The target was Immunity protein 26 from Flavobacteriaceae, or possibly one domain of it.

Target sequence: MTITGTINQVFPRFYYKEGKKINYYELLVSYNFYNGVNEILLLAKDFDKRDLNNKEQLFVFEFDIASKFVNDKLMTDFYLQSYKKVNNQNENPLIVIRTYFEKSGFEVLNKQEVKKRVKVFGKFTSIHRNQPPLFCYFWEDNHFLVDINKVSKIQLNCRSLPYKDKYISNVEVWRTMENDNFIGSIL

Starting minibinder sequence: MSRERFTRLFLNEGAIFLMKQAKKGRDLEDAFREFLEAAYAKAPPEFRDIVEAFKSDDMVRRVVALFERNRHLDPHDIAKRLYEEFVA

Every structure and outcome below reflects how a computational model saw the interface, and none was measured in a laboratory.

The first mutant, R5L, was predicted to reduce binding relative to the starting design. The swap replaced a charged side chain in the binder's first helix with a hydrophobic one. Neither design could be placed on the target with confidence, so contacts offered no explanation. The starting design remained the incumbent.

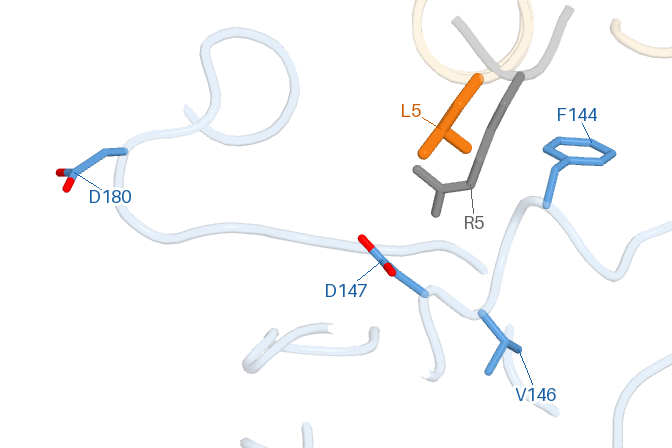
R5L, with the old side chain in gray, the new one in orange, and target residues Phe144, Val146, Asp147 and Asp180 in blue. Throughout, dashed lines are the polar contacts of just the one model drawn; the discussion ignores those that don't recur across predictions.

F10Y was a predicted regression from the incumbent. It added a hydroxyl to an aromatic ring in the first helix, but the binder's position stayed uncertain and the decline could not be traced to any contact.

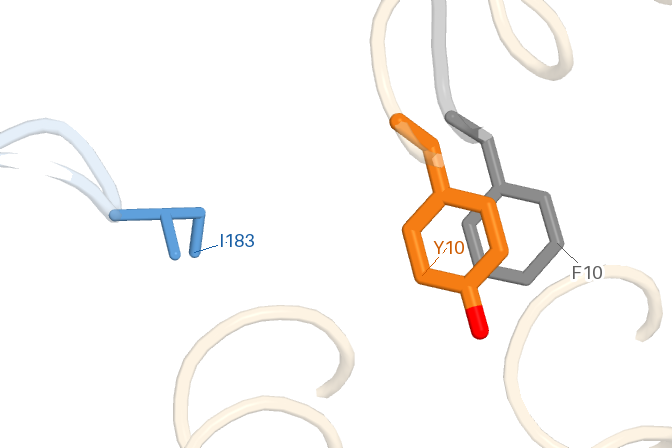
F10Y, shown with target Ile183.

All told, the L9F mutant was predicted to bind more weakly. A larger, aromatic side chain at this first-helix position still yielded no dependable binding mode to interpret, and Leu9 was retained.

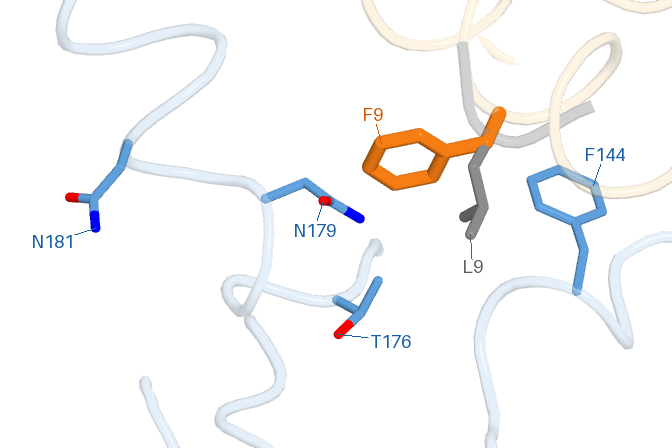
L9F, shown with target Phe144, Thr176, Asn179 and Asn181.

For N12E, the predicted call was reduced binding. The swap put a negative charge in place of a neutral amide in the first helix. The complex again remained ill defined, leaving the cause unknown.

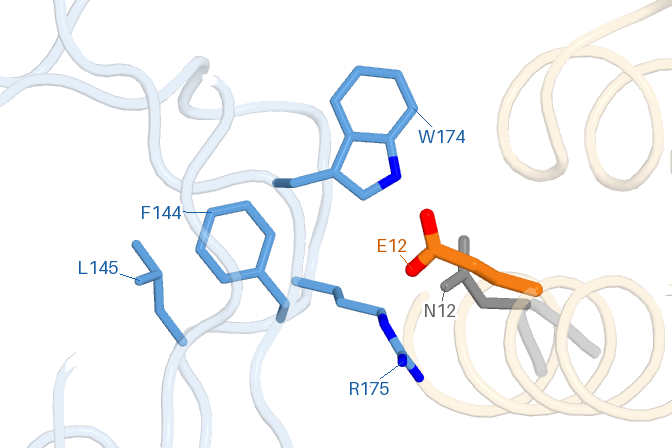
N12E, shown with target Phe144, Leu145, Trp174 and Arg175.

K20L was a large predicted improvement on the incumbent. The binder now adopted a well-defined position, with Leu20 of its first helix resting against Tyr34 in a target loop. Leucine can cover an aromatic ring without bringing along a charge that needs water, which may have helped the helix settle there. This mutant became the incumbent.

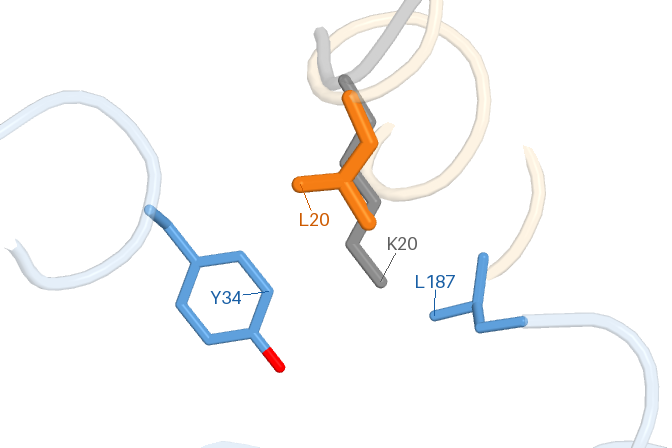
K20L, shown with target Tyr34 and Leu187.

Overall, the F35M mutant was predicted to bind about as well as the incumbent. Phe35, in the binder's second helix, had made no consistent contact with the target, whereas the flexible Met35 reached target Ile186, as did binder Ala38. Meanwhile, binder Leu20 lost target Tyr34, and binder Pro75 lost target Trp174. These gains and losses may have cancelled, and the swap was not kept.

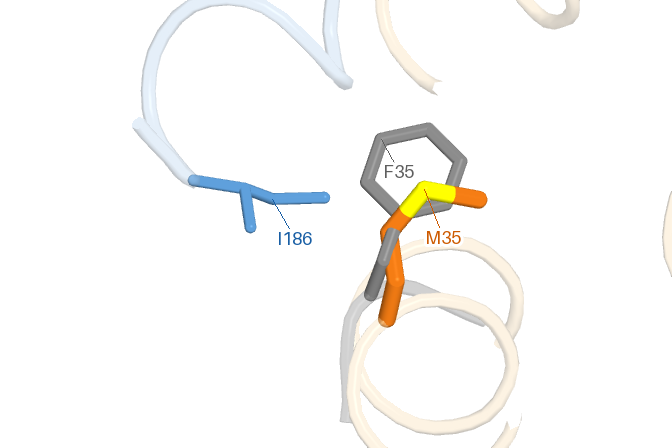
F35M, shown with target Ile186.

E13D was predicted to reduce binding. Glu13, in the binder's first helix, had formed a salt bridge with target Arg175 while lying against both that residue and target Ile183. The shorter Asp13 kept the bridge and the Ile183 contact and touched target Phe182, but no longer lay along the arginine. Elsewhere, binder Phe17, Phe35 and Ala38 gained contacts with target Ile183, Phe182 and Ile186, respectively. These additions did not compensate, suggesting that glutamate's length mattered as well as its charge.

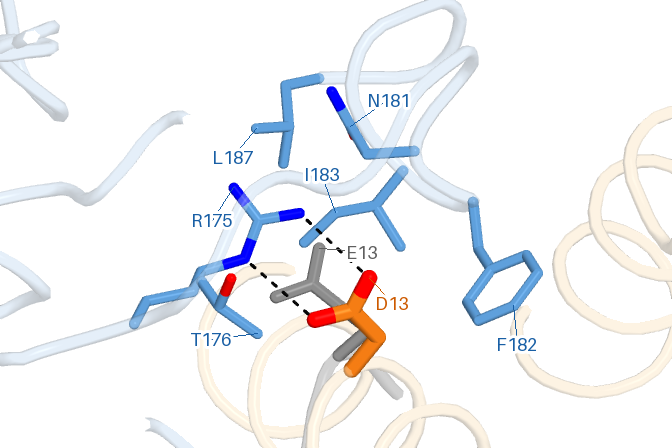
E13D, shown with target Arg175, Phe182 and Ile183.

The E13S mutant was a large predicted regression from the incumbent. With a small, neutral serine replacing the acid that had paired with target Arg175, the binder could no longer be placed reliably. Since aspartate had kept the salt bridge and suffered less, the charge pair probably helped to anchor the helix.

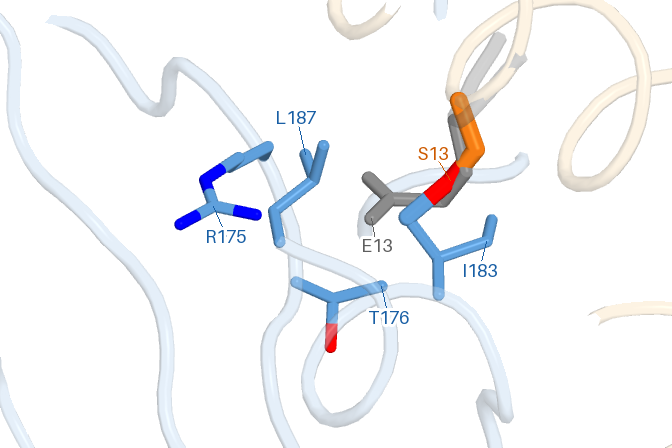
E13S, shown with target Arg175, Thr176, Ile183 and Leu187.

Taken as a whole, the L20I mutant was expected to bind more weakly. Binder Leu20 had rested on target Tyr34, whereas Ile20 only grazed target Ile186 and Leu187. The two side chains are similarly hydrophobic, but isoleucine branches closer to the backbone and is less suited to a helix. Shape therefore seemed to matter here, and Leu20 stayed.

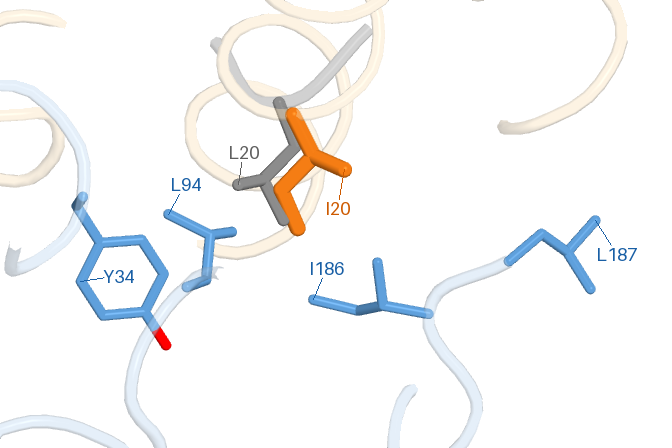
L20I, shown with target Tyr34, Ile186 and Leu187.

For A38G, the predicted call was essentially no effect on binding. Ala38, in the binder's second helix, had only brushed target Ile186, and glycine made no lasting contact. Binder Glu13 also stopped lying along target Arg175, so that contact alone was unlikely to explain the earlier E13D result. The alanine methyl apparently contributed little, and the incumbent stood.

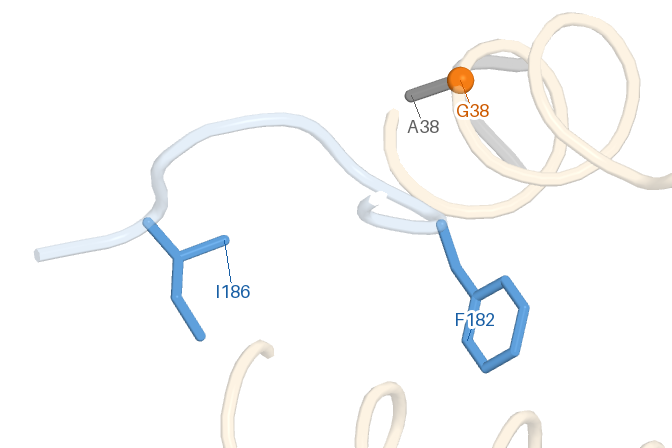
A38G, shown with target Phe182 and Ile186.

I16Q marked a large predicted regression from the incumbent. Ile16, in the binder's first helix, had sat against both Tyr34 and Arg175 of the target, and with glutamine the binding mode became uncertain. A polar amide was probably a poor substitute for a hydrocarbon side chain beside the tyrosine ring and the nonpolar stem of the arginine.

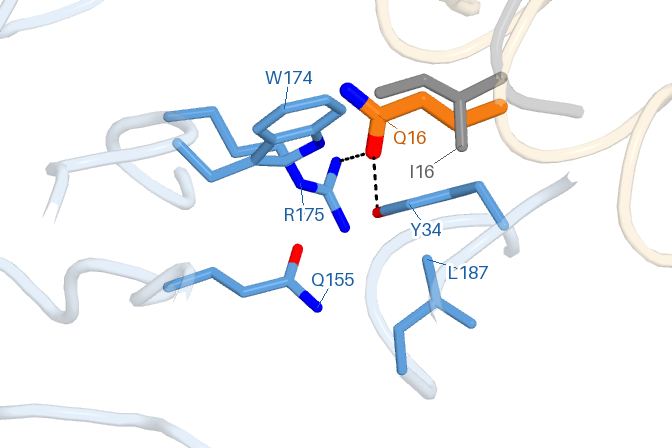
I16Q, shown with target Tyr34, Trp174, Arg175 and Leu187.

On balance, the L9A mutant was predicted to bind more weakly. Binder Leu9 had leaned on Phe144 in a target helix, whereas Ala9 contacted target Phe182. Binder Asn12 moved from target Phe144 to Leu145, and binder Glu13 no longer lay along target Arg175. New hydrogen bonds, from binder Arg5 to the backbone of target His143 and from the backbone of binder His72 to target Asn35, did not make up the difference. Alanine was probably too small to cover Phe144. The earlier phenylalanine swap, albeit in a poorly placed binder, suggested that extra bulk was no advantage either.

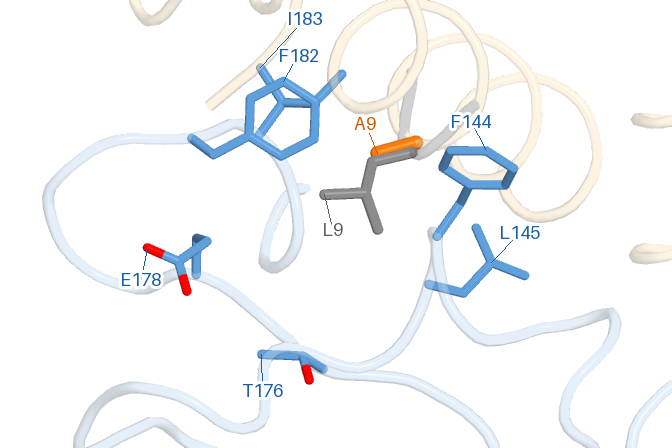
L9A, shown with target Phe144, Leu145, Phe182 and Ile183.

F6M was predicted to leave binding about the same. Phe6, in the binder's first helix, had made only glancing contact with target Phe182. Met6 settled against that ring more fully, and binder Ala43 also reached it. The position seemed to accept either hydrophobic residue, and the swap was not carried forward.

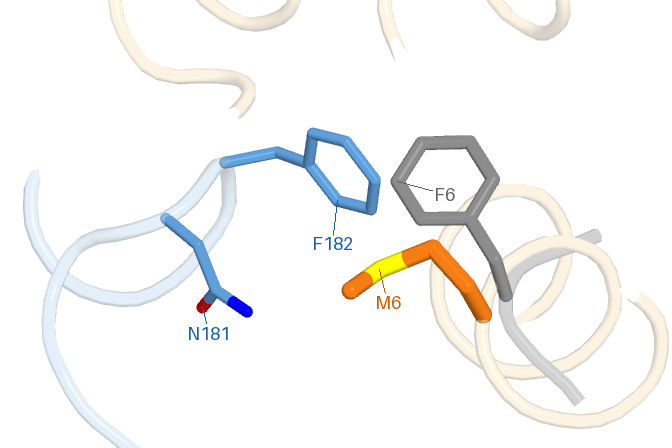
F6M, shown with target Asn181 and Phe182.

H76R was a predicted improvement on the incumbent. His76, in the binder's fifth helix, had lain against Trp174 in a target strand and hydrogen-bonded to its backbone. Arg76 preserved both interactions and added a salt bridge with target Glu172. Its length and positive charge likely let it reach the acid while staying against the indole ring. This mutant, which also carried K20L, became the incumbent.

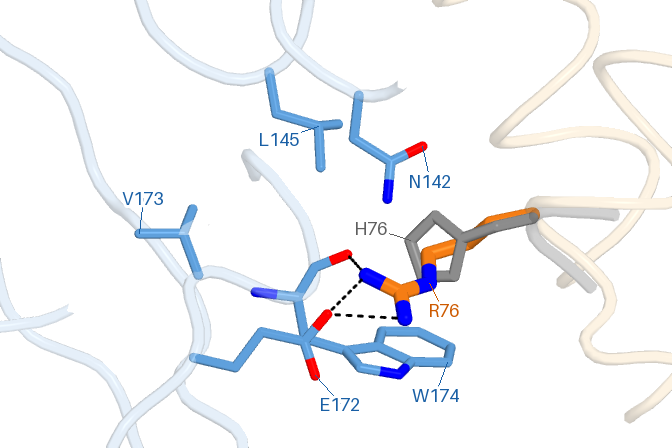
H76R, shown with target Glu172, Val173 and Trp174.

All told, the R76N mutant was predicted to bind far more weakly. Binder Asn76 kept the hydrogen bond to the backbone of target Trp174 but lost both the side-chain contact with that residue and the salt bridge with target Glu172. Binder Phe10 also came away from target Phe182. Because histidine, arginine and asparagine all made the backbone bond, their differences more plausibly came from covering the tryptophan and pairing with the glutamate. Arg76 was retained.

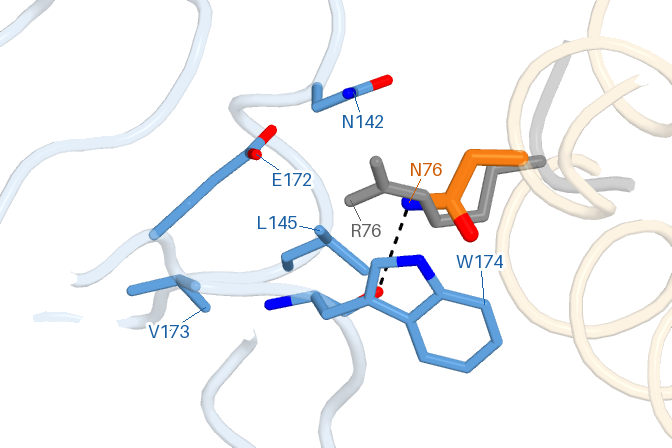
R76N, shown with target Glu172, Val173 and Trp174.

The best design overall was K20L+H76R, which had a confidently modelled interface and was predicted to bind far better than the starting design.

Final minibinder sequence: MSRERFTRLFLNEGAIFLMLQAKKGRDLEDAFREFLEAAYAKAPPEFRDIVEAFKSDDMVRRVVALFERNRHLDPRDIAKRLYEEFVA

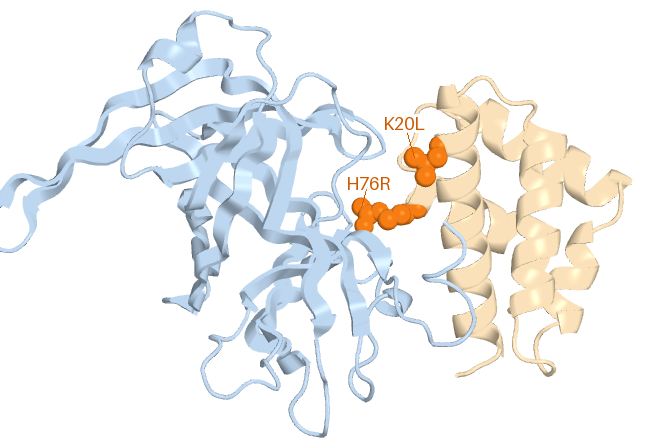
The final complex, with the target in pale blue, the binder in pale orange and the side chains changed by K20L+H76R as orange spheres.

The predictions favored a binder whose first helix laid hydrophobic side chains across the target's aromatic and aliphatic residues. Binder position 16 favored a nonpolar residue, with isoleucine contacting target Tyr34, Trp174, Arg175 and Leu187 in the final model. Position 20 favored leucine against target Tyr34, and position 9 favored leucine against target Phe144 and Ile183. Charge pairs complemented this surface: a glutamate at binder position 13 for target Arg175, and an arginine at position 76 that reached target Glu172 while covering Trp174.

Other contacts in the final model were less well tested. Binder Arg5, Arg8 and Asn12 gathered around target Phe144, while binder Phe6, Phe10 and Lys42 met target Phe182. Binder Met19 and Lys23 adjoined target Tyr34, binder Phe17 met target Leu187, and binder Pro75 touched target Trp174. Binder Lys80 formed a salt bridge with target Asp141, although it also lay near the like-charged target Arg117. Binder Phe35 and Ala38 rested on target Ile186, but these positions, like position 6, tolerated the swaps tried without predicted benefit.

The predictions disfavored a polar amide at binder position 16, lysine or isoleucine at 20, shorter side chains at 9, 13 and 76, and especially loss of the acid at 13. Additional contacts elsewhere did not rescue the mutants that shortened Leu9 or Glu13. The gains in predicted binding came from side chains whose shape and charge matched the target surface at Tyr34 and at Glu172 and Trp174.